Designing a minibinder against a glutamyl-tRNA reductase dimerisation domain-containing protein

Our target comes from unclassified Chloroflexota and is annotated as a tetrapyrrole biosynthesis glutamyl-tRNA reductase dimerisation domain-containing protein.

Here is its sequence, which may be just one domain: MTTGRGSPPRGTRRGPARHERPVIDEAALVAARAGDRLVAEARARSAERWLAYFEPLPDRLRDDELADLRRTALRARSAFGPKDSVRDALPAEVTEPFLAAVDKLLKELARREVGEG

And here is our starting minibinder, 86 residues long: SVEEALEELEKIRERVENAPIPALYGIADEITEFIRENFNPETAQRALDYKRILLEYVKEEGFKGLLRYALLELIDFIEAILDAMQ

The site on the target spans two helical stretches, Arg70 to Ser78 and Leu106 to Val114, along with Tyr53 and the loop residues Gly81, Pro82 and Gly117. It mixes hydrophobic side chains with charged ones, most of them positive. The binder meets it mainly with its third and fourth helices.

All structures and outcomes here are computed, so a prediction settles each comparison, not an experiment. We compare every variant with the best design so far, which we call the reference.

We begin with E61R, in helix 3. The binder's Glu61 forms salt bridges with the target's Arg71 and Arg75. Predicted affinity falls sharply, and the variant has no reliable placement on the target. Reversing the charge probably turns attraction to those arginines into repulsion.

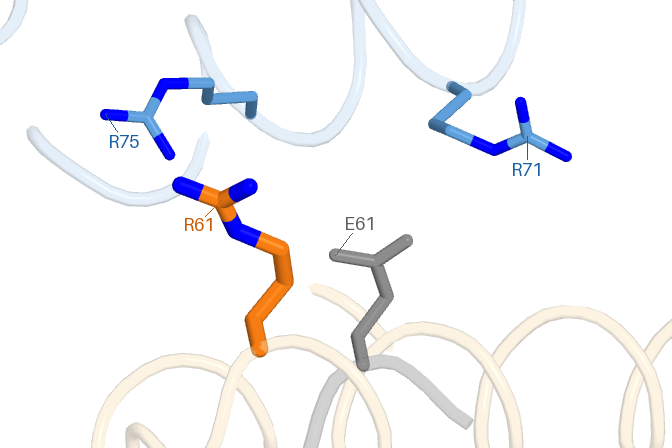
E61R beside target Arg71 and Arg75, with the old side chain gray, the new one orange and target residues blue. Here and below, any dashes link polar atoms that lie close in one sampled model; the text goes by what most predictions agree on, which may be fewer bonds.

In helix 4, F77W replaces a phenylalanine that rests against the target's Glu113 and Val114. The result is a large predicted loss, with no trustworthy model of the complex. Tryptophan is also aromatic, but its double ring may not fit the space.

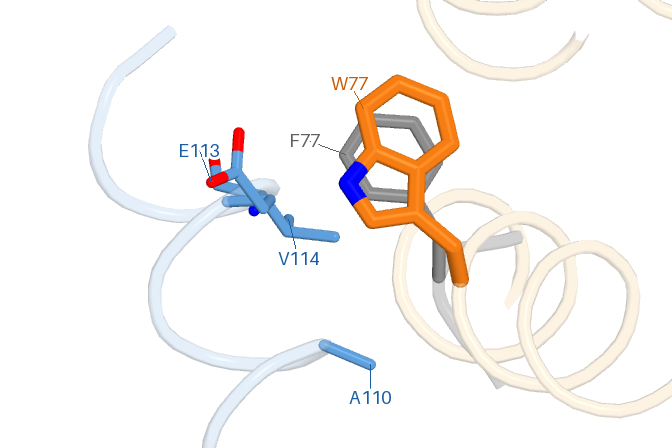
F77W with target Ala110, Glu113 and Val114.

One turn along, A80E changes an alanine nestled against the target's Arg111 and Val114. Predicted affinity is much lower, and the binding arrangement becomes uncertain. Despite the nearby arginine, this spot is probably too snug for a longer, charged side chain.

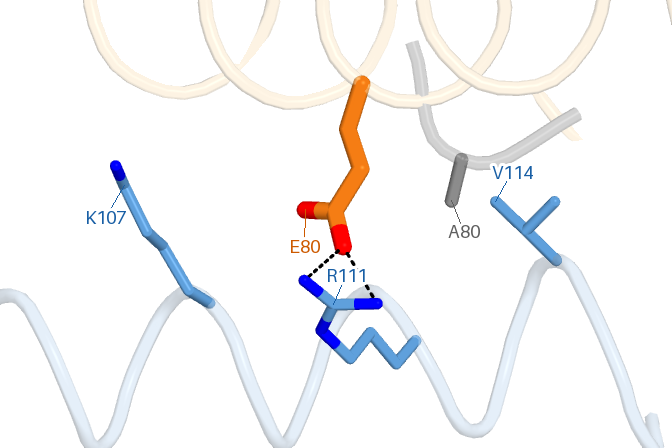
A80E with target Lys107, Arg111 and Val114.

Near the beginning of that helix, R68M replaces an arginine lying against the target's Pro82. This is predicted to diminish binding, and no convincing complex emerges. Methionine is long and flexible too, so arginine's polar, charged tip may matter.

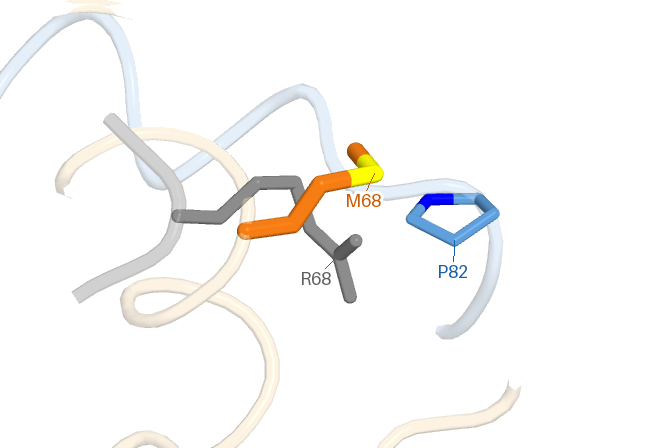
R68M beside target Pro82.

Back in helix 3, Y50K replaces a tyrosine that leans on the target's Arg70 and Glu113. Predicted affinity rises, and this variant becomes the reference. The lysine lies along Glu113 and forms a salt bridge with it, a charge pairing that probably explains the gain. Elsewhere, binder Glu73 and Asp83 pick up salt bridges with target Arg70 and Arg111, respectively, while some contact with target Leu74 and Leu106 is lost.

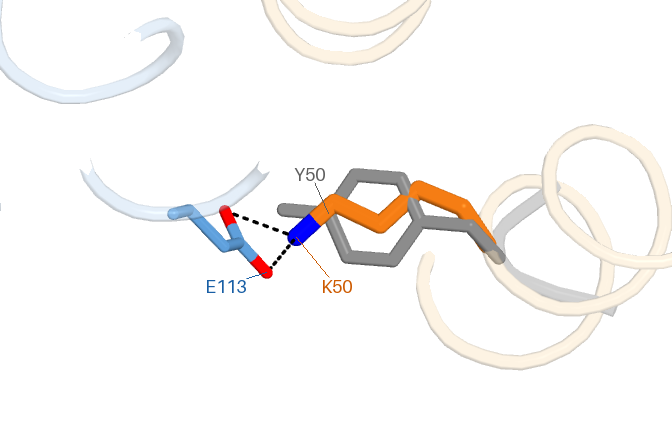
Y50K beside target Glu113, with the old binder laid onto the new pose.

At the same position, K50R exchanges that lysine, paired with target Glu113, for arginine. Predicted affinity is lower, so lysine stays. Arginine keeps the salt bridge, but its charge sits close to the target's Arg70. Repulsion may outweigh the contacts gained elsewhere, although a lysine here is positive too.

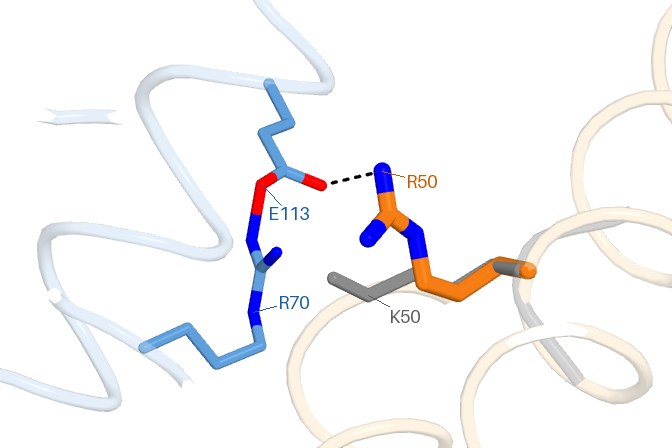
K50R with target Arg70 and Glu113, with the old binder laid onto the new pose.

Over in helix 1, R13Y replaces an arginine that sits near another positive residue, the target's Lys107. We see a predicted loss. The tyrosine only grazes the target's Arg77 and Asp103, and the contacts do not explain why removing an apparent repulsion should hurt.

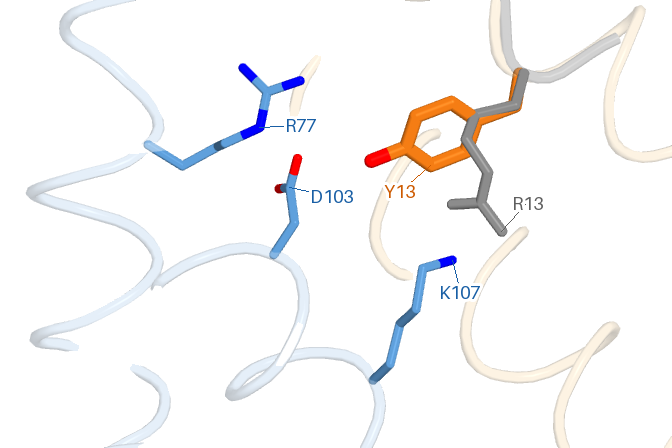
R13Y with target Arg77, Asp103 and Lys107.

With F77R we return to the binder's ring against target Glu113 and Val114. Predicted affinity drops steeply, leaving the binder's placement in doubt. Arginine could in principle pair with the glutamate, but it is probably a poor cover for the hydrophobic valine.

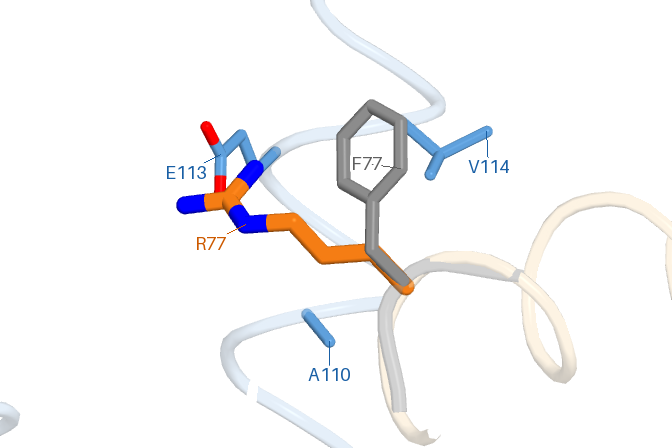
F77R with target Ala110, Glu113 and Val114, with the variant laid onto the earlier design's pose.

F77H puts a different ring in place of that phenylalanine, beside the same target residues. This is predicted to diminish binding greatly, again without a dependable complex. Histidine is smaller and more polar. Together, the replacements here suggest that both the size and the hydrophobicity of phenylalanine matter.

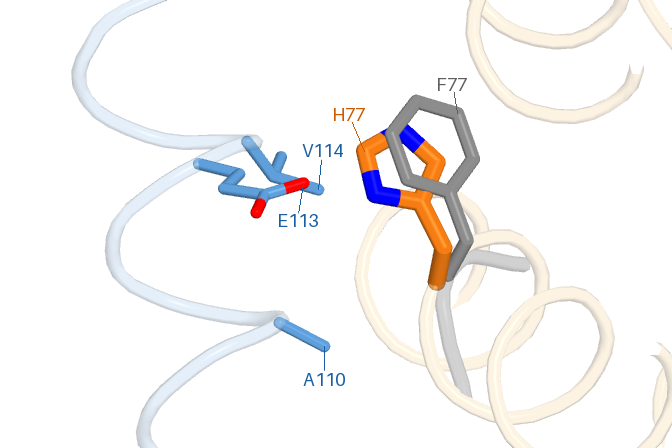
F77H with target Ala110, Glu113 and Val114.

A19E takes us to a binder loop, where the alanine just brushes the target's Pro82. Predicted affinity falls. The glutamate makes no consistent contact with the target, so the interface offers no clear explanation.

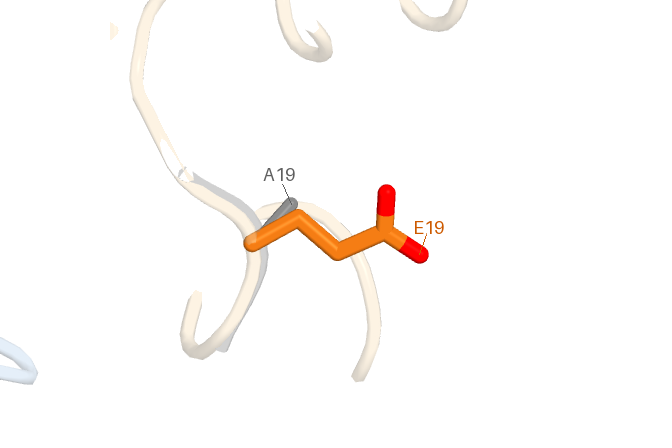
A19E, with no target residue close enough to be drawn.

In helix 3, R46A replaces an arginine that hydrogen-bonds to the backbone of target Val114 and touches both that residue and Gly117. The predicted loss is large, and the binder can no longer be placed with confidence. Alanine has neither the reach nor the side-chain hydrogen-bond donors, so this end of the site probably loses an anchor.

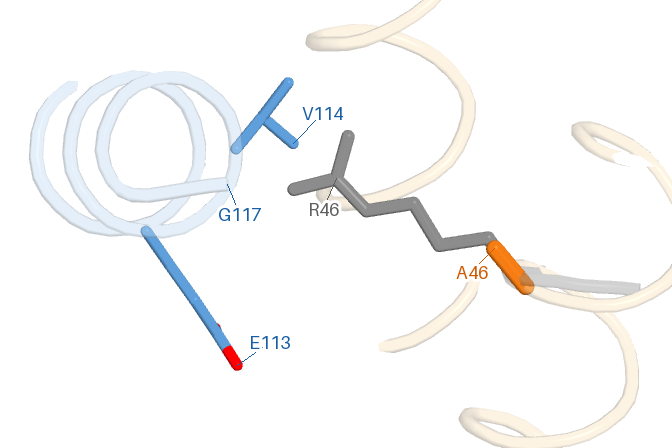
R46A with target Glu113, Val114 and Gly117, with the variant laid onto the earlier design's pose.

R68E revisits the binder's arginine against target Pro82. Predicted affinity is far lower, with no reliable bound structure. A neutral replacement hurts in the starting design and a negative one hurts badly here, which suggests a preference for positive charge, though contact with a proline does not tell us why.

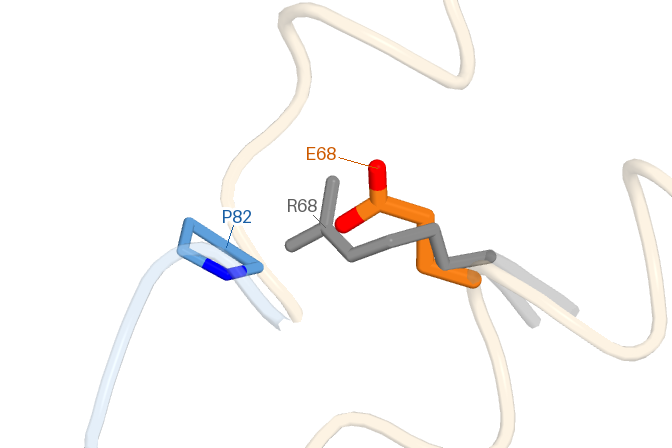
R68E beside target Pro82.

Now consider E73F, in helix 4. The binder's Glu73 forms a salt bridge with target Arg70, while lying near the like charge of target Glu113. Predicted affinity rises sharply, and we carry this replacement forward alongside Y50K. The new ring contacts the target's Arg70, Leu106, Leu109, Ala110 and Glu113, spanning both helical stretches. It probably fills a hydrophobic hollow while also removing a repulsion. Around it, binder Leu54 meets target Arg70, and binder Tyr57 and Glu60 make a backbone hydrogen bond and a salt bridge, respectively, with target Arg71. Binder Asp83 loses its bridge to target Arg111.

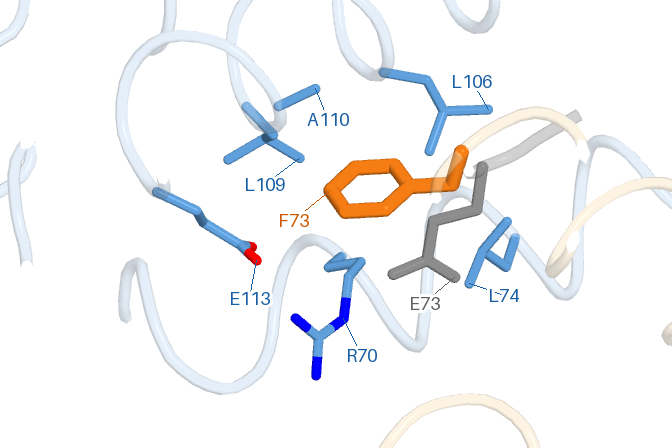
E73F among target Arg70, Leu74, Leu106, Leu109, Ala110 and Glu113.

A turn earlier, Y69P replaces a tyrosine that touches the target's Arg77, Ser78 and Gly81 and hydrogen-bonds to the backbone of its Phe80. This is predicted to boost binding, giving us a new reference. Proline sits against target Leu74, Arg77 and Ser78. Binder Glu17 gains a salt bridge with target Arg77, and binder Leu66 and Arg68 reach target Arg75 and Gly81, respectively, though the polar links just made with target Arg71 disappear. Proline often disrupts helices but is better tolerated near their beginnings, and a compact residue here may let the surfaces settle together.

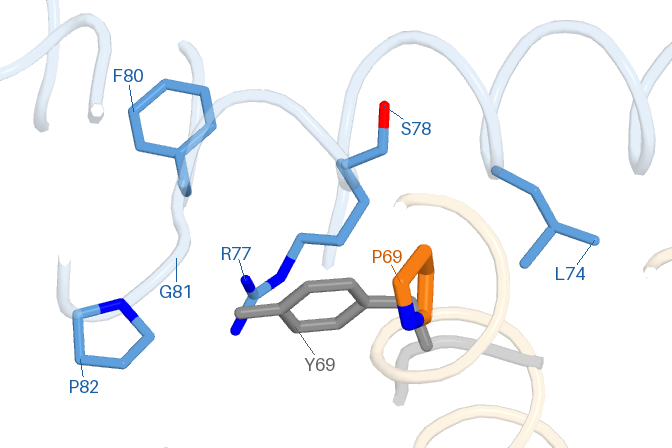
Y69P with target Leu74, Arg77, Ser78, Phe80, Gly81 and Pro82.

F73I replaces the ring that reaches from target Arg70 across to Leu106, Leu109, Ala110 and Glu113. The outcome is a large predicted loss. Isoleucine touches the target's Arg70, Leu74 and Leu106, but misses Leu109, Ala110 and Glu113. Hydrophobicity alone seems insufficient without the ring's reach and broad face.

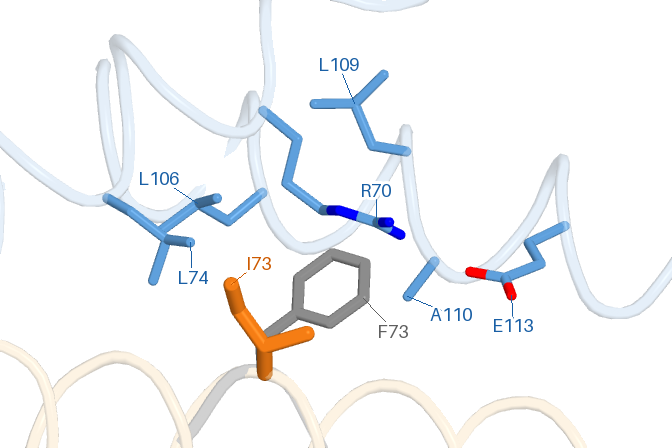
F73I among target Arg70, Leu74, Leu106, Leu109, Ala110 and Glu113.

Further along helix 4, E79L replaces a glutamate that forms a salt bridge with target Lys107. Predicted affinity is about the same, and the reference stands. Leucine finds no lasting partner on the target, and binder Asp76 also loses its bridge to that lysine. These charge pairs may contribute little, as is common where water competes for them.

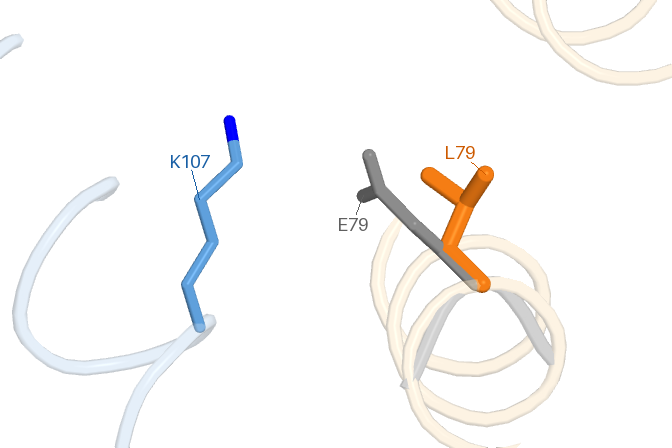
E79L beside target Lys107.

P69A changes the proline resting on target Leu74, Arg77 and Ser78. Predicted binding is essentially unchanged, so we keep proline. Alanine still touches the leucine and the arginine, though several contacts lapse, including the salt bridge from binder Glu17. This suggests that the advantage over tyrosine comes from small size more than from proline's rigid ring.

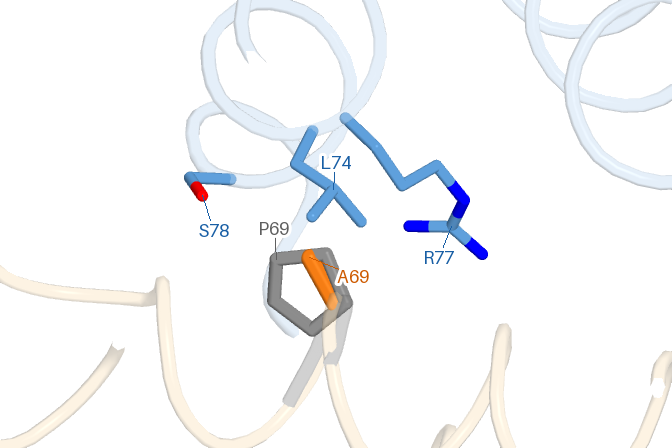
P69A with target Leu74, Arg77 and Ser78.

The best design overall therefore carries Y50K, E73F and Y69P. Its predicted affinity is far higher than that of the start, and its interface is modelled with confidence.

Here is its sequence: SVEEALEELEKIRERVENAPIPALYGIADEITEFIRENFNPETAQRALDKKRILLEYVKEEGFKGLLRPALLFLIDFIEAILDAMQ

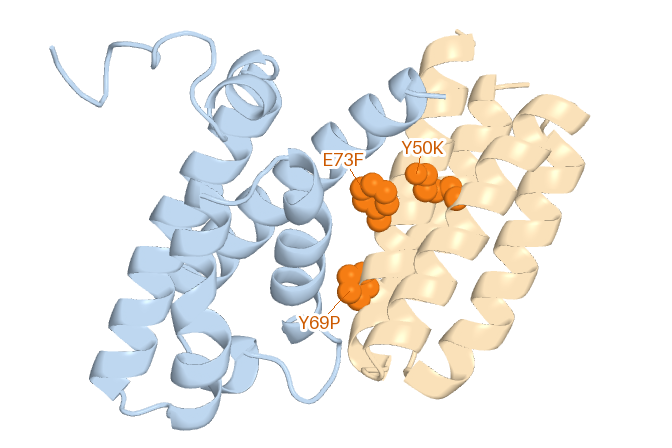
The whole final complex, with the target pale blue, the binder pale orange and the side chains that differ from the start as orange spheres.

So what does this target want from a binder? At the centre, the predictions favor two phenylalanines: one at position 73, reaching from target Arg70 to Leu109 and Ala110, and one at 77, against target Glu113 and Val114. They favor small residues on either side, proline or alanine at 69 and alanine at 80. Around that core, they favor Glu61 facing target Arg75, Lys50 paired with target Glu113 even though target Arg70 is close by, Arg46 reaching the backbone of target Val114, and Arg68 against target Pro82.

The predictions argue against reversing the charge at binder positions 61 or 68, trimming Arg46 to alanine, or putting glutamate at 80. They also disfavor tryptophan, histidine or arginine at 77, glutamate or isoleucine at 73, tyrosine at 69, methionine at 68, and tyrosine or arginine at 50. The binder's Arg13 and Ala19 are preferred to the replacements tried, for unclear reasons, while position 79 can give up its salt bridge at little predicted cost.